Q: The target is a DUF6233 domain-containing protein from Streptomyces: MNDLPADLPRLHVIRTWLDLQLQTVDEAIRAAEQQAEEDAAAPGWWVQWRRRRIGRPRTGVLHRTGCWLPGTPDLTATELVAALAEHGDRIETCPVCQPDRPEA

The starting binder is an antibody Fv: VH: QVQLVESGGGVVQPGRSLRLSCAASGFTYDNYTDHWVRQAPGKGLEWVALINRGGSEKYYADSVKGRFTISRDNSKNTVYLQVNTLRAEDTALYYCARLVSTTIGGRTILDMYWGQGTLVTVSS VL: QSVLTQPPSVSAAPGQMVTISCSGSSSKINPLGASWYQHLPGTAPKLLIYDNDERASGIPDRFSGSKSGTSVTLGITGLQTGDEADYYCGTVDSSTKEMVFGGGTKLTVL

The predicted pose of the binder on its target:
């Protein structure tokens, strides 16, 4: 914040511009919050589970909705984070559909 | 009983077009992907194209890109392959196939169903 | 683009075992993994194995798959005359999203 004008007309113009910028940011925040709620409520991922081998932990492959492979999406973003925390590297990422992984 | 039936093959001259159809019936799966696979006389299998259930993902083999278009009409349970600018090397038996999955005992099982094929012959 | 190499033919007597190899340069195996298909004369192809070693529904356990390095293998034990067919390996190139088949292997049961 440098060199503000001293005269009232230019000060009002600057304030109006800042109000418009604030409104733009507020609208972007609302849109992002609405998208996050929609994503959290809708399943978008599924795991292709392999058969369990004796003496080995379960392994699988993570896919997204619309993958080359068919599957019923049954994981929300929140459930995916929990599954990745539980299974770690035993859930591989599909190299074809390359699903986004939530950050830990 | 699940069934896939291809149709629309025939004998055509080079540069002409055909529309192949694959009618699906008896499927109760919620998600599937549909494929076209062809076999030229005396040759092996060649994958041609894929479409997912919603139609949002379509993929093509390099040999047919720009000439072939896969589509679907879910109200008719039918997948199409528009084959344009046909060449002699497109002569083949064209199979439709459906890849499905089921979950049994916490394990994902994949299965693939095939039709009997429709013959396309490109001859001058 | 991946090139999948299979032997053009293999043969063995009924009751014996065969293996069919499939090798390629691709290190990225598709969501099916390496897959194996049986193509009996006069019929449509049939999926046997996906994801290297997972059997499709109804496939007897005398059909098995394995992976070693960049090579995958279909094993068939207790050969029957009805196993005489062409066998194809397949994979999906993860960069192009294209499925590729090997050239096929003709199994003769003598």
């Amino acid at each position: 914040m440098n060199d503000l004008p001293a005269d009232l007309p230019r000060l009002h113009v600057i304030r109006t511009w800042l109000d418009l910028q604030l409104q733009t940011v507020d609208e972007a925040i609302r849109a992002a919050e609405q998208q996050a709620e929609e994503d959290a409520a809708a399943p978008g991922w599924w795991v292709q589970w392999r058969r369990r081998r004796i003496g080995r932990p379960r392994t699988g492959v993570l896919h997204r909705t619309g993958c080359w492979l068919p599957g019923t999406p049954d994981l929300t973003a929140t459930e995916l984070v929990a599954a990745l925390a539980e299974h770690g590297d035993r859930i591989e990422t599909c190299p074809v559909c390359q699903p986004d992984r939530p950050e830990a | 009983q699940v069934q896939l039936v291809e149709s629309g093959g025939g004998v055509v001259q080079p540069g002409r077009s055909l529309r192949l159809s694959c009618a699906a019936s008896g499927f109760t799966y919620d998600n599937y992907t549909d494929h076209w696979v062809r076999q030229a006389p005396g040759k092996g299998l060649e994958w041609v194209a894929l479409i997912n259930r919603g139609g949002s993902e379509k993929y093509y083999a390099d040999s047919v890109k720009g000439r072939f278009t896969i589509s679907r009409d879910n109200s008719k349970n039918t997948v199409y392959l528009q084959v344009n600018t046909l060449r002699a090397e497109d002569t083949a038996l064209y199979y439709c196939a459906r890849l499905v999955s089921t979950t049994i005992g916490g394990r994902t099982i994949l299965d693939m169903y095939w039709g009997q094929g429709t013959l396309v012959t490109v001859s001058s | 683009q991946s090139v999948l190499t299979q032997p053009p033919s293999v043969s063995a007597a009924p009751g014996q075992m065969v293996t069919i190899s499939c090798s390629g340069s691709s290190s990225k195996i598709n969501p099916l993994g390496a897959s194996w298909y049986q193509h009996l004369p006069g019929t449509a192809p049939k999926l046997l194995i996906y994801d290297n070693d997972e059997r499709a529904s109804g496939i007897p356990d005398r059909f098995s798959g394995s992976k070693s390095g960049t090579s995958v293998t279909l094993g068939i034990t207790g050969l029957q005359t009805g196993d005489e067919a062409d066998y194809y390996c397949g994979t999906v190139d993860s960069s192009t999203k294209e499925m590729v088949f090997g050239g096929g292997t003709k199994l003769t049961v003598l």

How does it sit on the target?

A: Residues marked HC (heavy chain) or LC (light chain) are the antibody's, numbered sequentially along each chain; unmarked ones are the target's. Both chains surround the loop carrying W68, L69 and P70. HC CDR3 hydrogen-bonds to the W49 strand, while LC CDR2 forms salt bridges with R50, R51 and R53. All structures and binding outcomes here are computed, not measured. Each design is compared with the template, the best design so far.

Q: HC S101 hydrogen-bonds to the P70 backbone, and LC D51 pairs with R50. Is HC S101R + LC D51T predicted to bind more strongly than the start?

A: No, more weakly. HC R101 reaches W46 and T72, and LC T51 hydrogen-bonds to Q48. These probably fail to repay the lost P70 hydrogen bond and salt bridges to R50 and, elsewhere, R64.

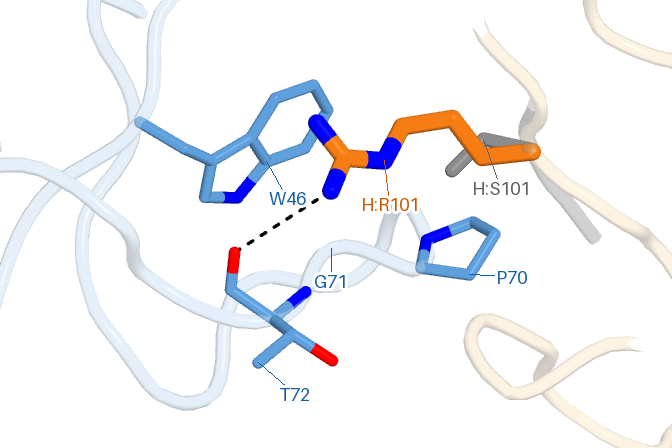
HC S101R near W46, P70, G71 and T72, with the old side chain gray, the new one orange and target residues blue. Only one of the repeated predictions is pictured each time, with dashes for its possible hydrogen bonds; the text counts only contacts that most of the models share.

Q: HC T33 hydrogen-bonds to the W68 backbone, and LC I29 grazes P95. With HC T33I + LC I29R, is the modelled complex more or less stable?

A: Less stable. HC I33 lies against W68, L69 and P70, and LC R29 pairs with E92. Isoleucine lacks threonine's hydroxyl, which may leave a backbone group unsatisfied.

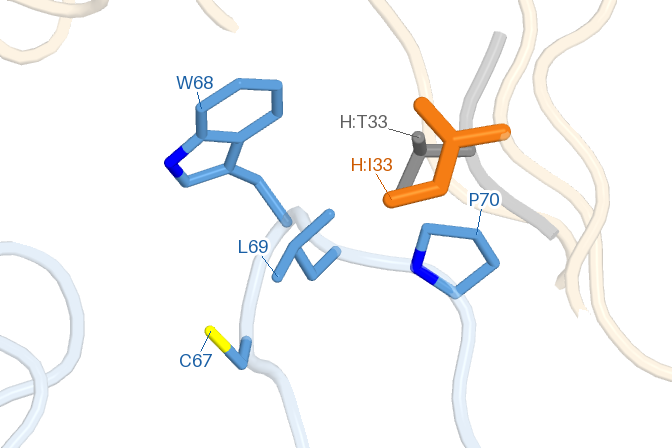
HC T33I beside W68, L69 and P70.

Q: HC R107 rests against the similarly charged R51, and LC N30 brushes V96. What does HC R107Y + LC N30G do to predicted affinity?

A: It increases, making this the template. HC Y107 packs along W49, R50 and R51 and hydrogen-bonds to R51, while LC G30 makes no lasting contact. Replacing repulsion with aromatic packing plausibly outweighs some lost LC bonds to R51, though neither mutation is assessed alone.

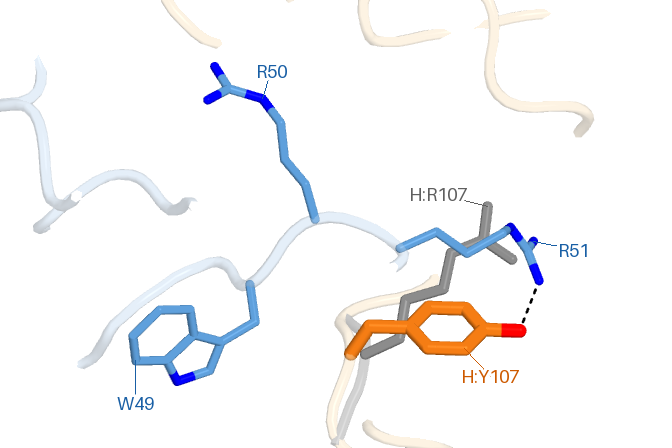
HC R107Y with W49, R50 and R51.

Q: HC G106 bonds to R58 through its backbone, and HC L110 just reaches L69. Is HC G106Q + HC L110H a stronger binder in the model?

A: No, weaker. HC Q106 keeps the bond and adds packing on R58, and HC H110 meets L69. The contacts don't explain the decline.

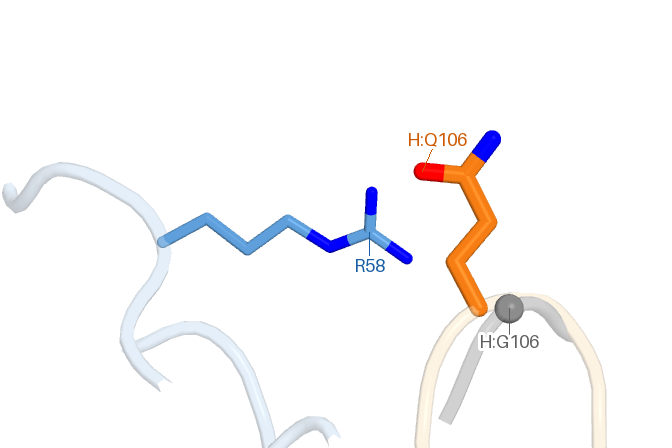
HC G106Q next to R58.

Q: LC V92 sits against W68 and V96. Would changing it and HC L110, in HC L110V + LC V92Y, give a more or less stable predicted complex?

A: Less stable. HC V110 packs on L69 and LC Y92 keeps valine's partners, but HC H35 and LC K97 lose contacts with W68. The bulky tyrosine may disturb that pocket.

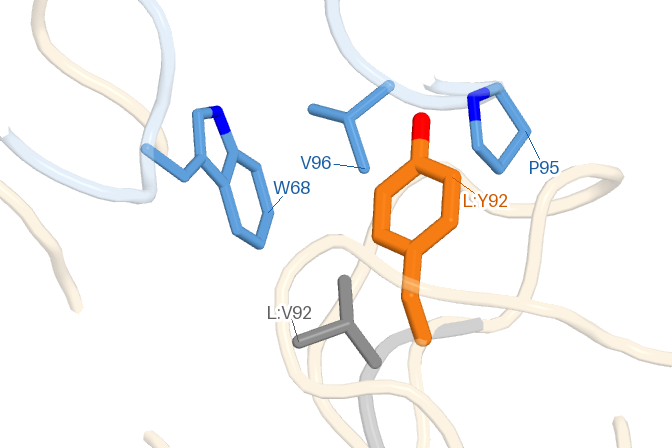
LC V92Y among W68, P95 and V96.

Q: HC L50 also lines the W68 pocket. How does HC L50V alone affect computed affinity?

A: Affinity rises, and this becomes the template. HC V50 still touches W68, HC T33 now packs there too, and LC P31 gains contacts with R50 and E92. The shorter side chain may let the tryptophan settle better.

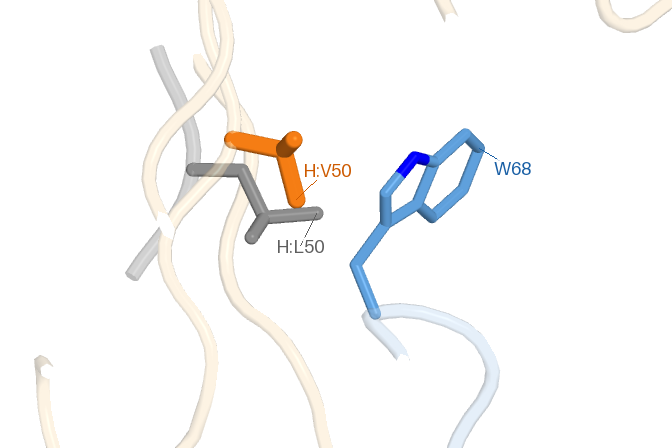
HC L50V beside W68.

Q: In this template LC V92 contacts W68. Is LC V92R expected to bind more strongly?

A: No, much more weakly. LC R92 packs against W68 and V96 but finds no salt bridge. A long, charged side chain probably fits poorly between these hydrophobic groups.

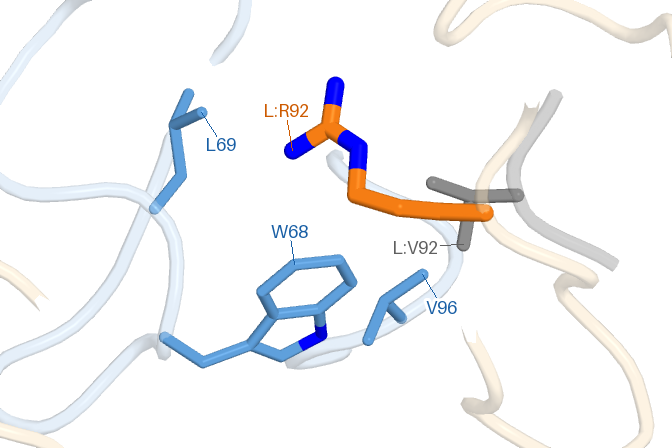
LC V92R near W68, L69 and V96.

Q: HC I109 has no consistent target contact. Does HC I109V make the modelled complex more or less stable?

A: About equally stable, so the template stays. Valine makes no lasting contact either, which likely explains why the lost methyl group matters little.

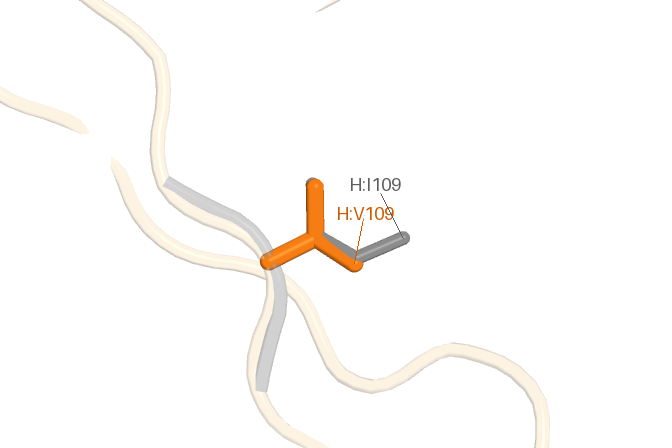
HC I109V, with no target residue close enough to draw.

Q: HC T33 now both bonds to W68 and packs on W68 and P70, while HC Y107 covers W49 through R51. How does predicted affinity respond to HC T33I + HC Y107N?

A: It falls sharply. HC I33 keeps the packing but loses the hydrogen bond, and HC N107 bonds to R58 but leaves W49 and R50. Both losses may contribute.

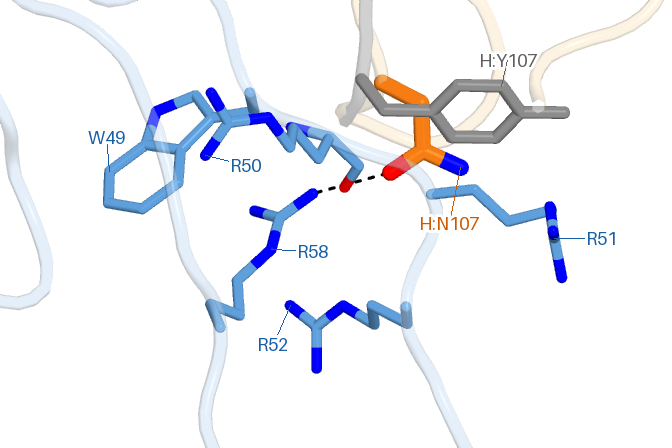
HC Y107N with W49, R50, R51 and R58.

Q: HC N31 lies along P70 through T72, bonding to T72, and LC L32 touches L69, C94 and P95. Is HC N31S + LC L32E a stronger predicted binder?

A: No, weaker. HC S31 contacts only G71. LC E32 hydrogen-bonds to Q48 and H63 and packs on V61 and L69, but leaves C94 and P95. Burying a carboxylate may cost more than those bonds return.

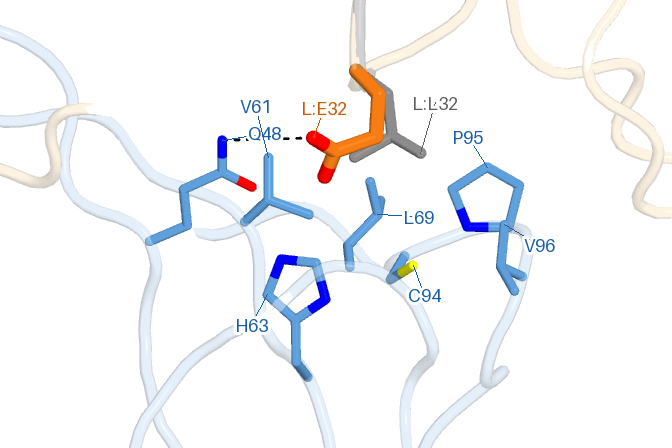
LC L32E among Q48, V61, H63 and L69.

Q: HC T108 packs on Q48 and pairs backbones with W49, right after HC Y107. Is the computed complex more or less stable with HC Y107E + HC T108S?

A: Less stable. HC S108 preserves those contacts, while HC E107 touches R51 and bonds to the R52 backbone without forming a salt bridge. Opposite charge apparently cannot replace the ring's broad packing.

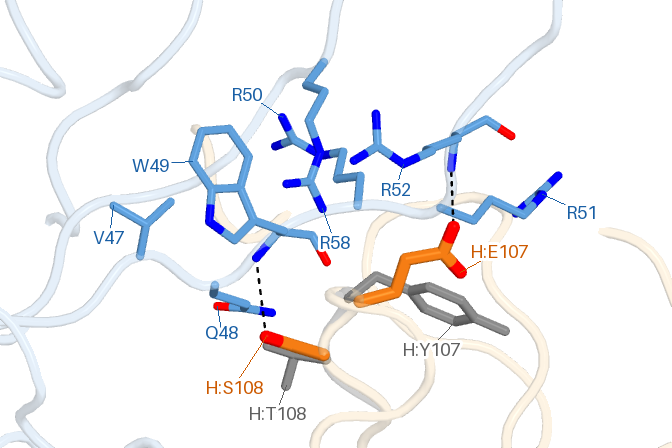
HC Y107E + HC T108S near Q48, W49, R51 and R52.

Q: HC Y59 rests on W68 and V96, and LC L32 on L69, C94 and P95. LC K97 touches V96 and Q98 and bonds to W68 through its backbone. What is the expected effect of HC Y59H + LC L32F + LC K97W on affinity?

A: A large decrease. HC H59 loses steady contact, LC F32 shifts to W68 and L69, and LC W97 spreads across C67, W68, V96 and C97. Lost tyrosine packing or crowding by the new rings could be responsible.

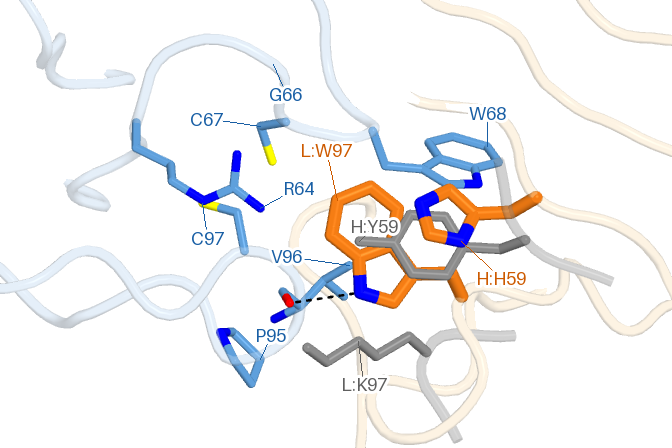
LC K97W + HC Y59H around C67, W68, V96 and C97.

Q: HC L110 skims Q48 and L69, LC V92 contacts W68, and LC S94 grazes P95. Is HC L110F + LC V92P + LC S94R predicted to bind more strongly?

A: Yes, and it becomes the template. HC F110 packs on Q48, L69 and P70, LC P92 on W68 and V96, and LC R94 on P95, with a backbone bond to Q98. Fuller packing is the likely reason, but no single mutation can take the credit.

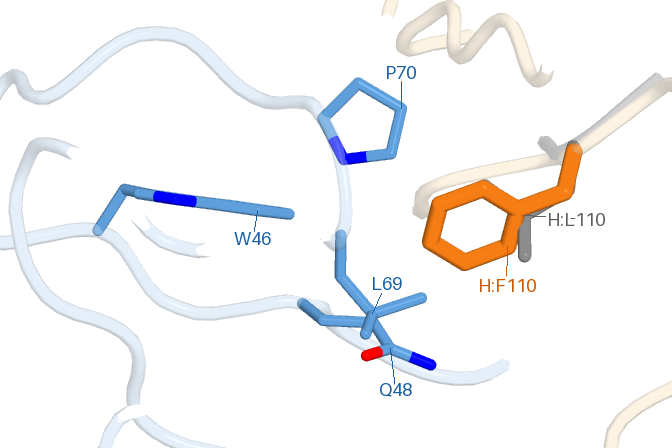
HC L110F beside Q48, L69 and P70.

Q: HC V50 touches W68, and LC P92 touches W68 and V96. LC P31 packs on E92 and P95, its backbone bonding to R50. Does HC V50I + LC P31I + LC P92S leave the modelled complex more or less stable?

A: Less stable. HC I50 and LC S92 still meet W68, but LC I31 only brushes P95, and LC K97 loses its hold on W68 and V96. The prolines may help shape these loops.

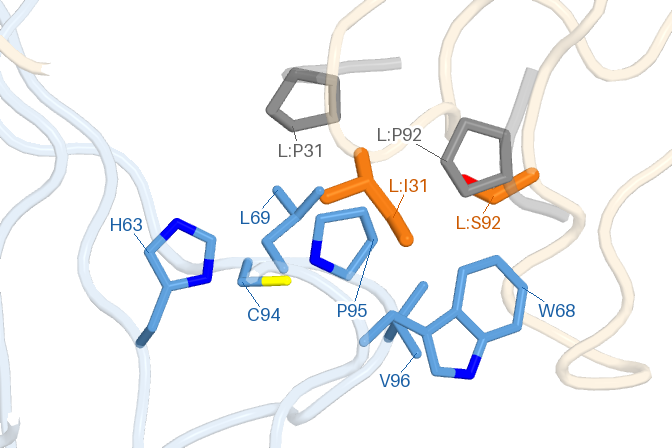
LC P31I + LC P92S near W68, P95 and V96, with the old binder laid onto the new pose.

Q: LC M99 packs on W68. What does LC M99F do to computed affinity?

A: Nothing discernible, so methionine stays. LC F99 also packs on W68, suggesting that either hydrophobic side chain serves.

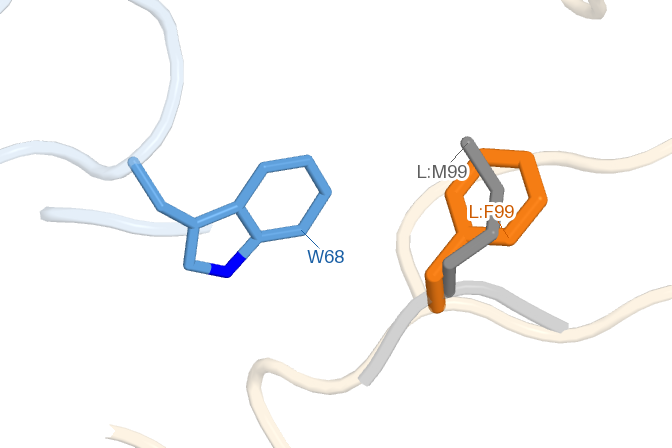
LC M99F next to W68.

Q: Which design is best overall?

A: The one carrying HC L50V + HC R107Y + HC L110F + LC N30G + LC V92P + LC S94R. It is predicted to bind far better than the start, with a confidently modelled interface.

Its sequence is: VH: QVQLVESGGGVVQPGRSLRLSCAASGFTYDNYTDHWVRQAPGKGLEWVAVINRGGSEKYYADSVKGRFTISRDNSKNTVYLQVNTLRAEDTALYYCARLVSTTIGGYTIFDMYWGQGTLVTVSS VL: QSVLTQPPSVSAAPGQMVTISCSGSSSKIGPLGASWYQHLPGTAPKLLIYDNDERASGIPDRFSGSKSGTSVTLGITGLQTGDEADYYCGTPDRSTKEMVFGGGTKLTVL

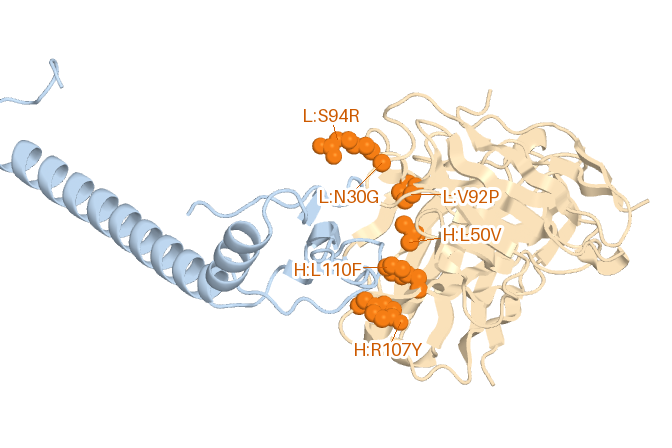
The final complex, target pale blue and binder pale orange, with side chains that differ from the start as orange spheres.

Q: What does this target want from a binder?

A: The predictions favor a close-fitting pocket around W68, with compact nonpolar residues at HC 50 and LC 92 and methionine or phenylalanine at LC 99. The clearest single-mutation lessons are to shorten HC 50 to valine and keep arginine out of LC 92.

The other preferences are less certain because they come from combined mutations. The predictions favor aromatic rings at HC 107 along W49 through R51, at HC 110 over L69 and P70, and at HC 59 against W68. They also favor keeping the hydroxyls of HC T33 and HC S101 for backbone hydrogen bonds, LC D51 opposite R50, and LC P31 and LC L32 near P95. Avoid charge at HC 107 or LC 32, bulk at LC 92, and trading an established hydrogen bond for extra contact alone.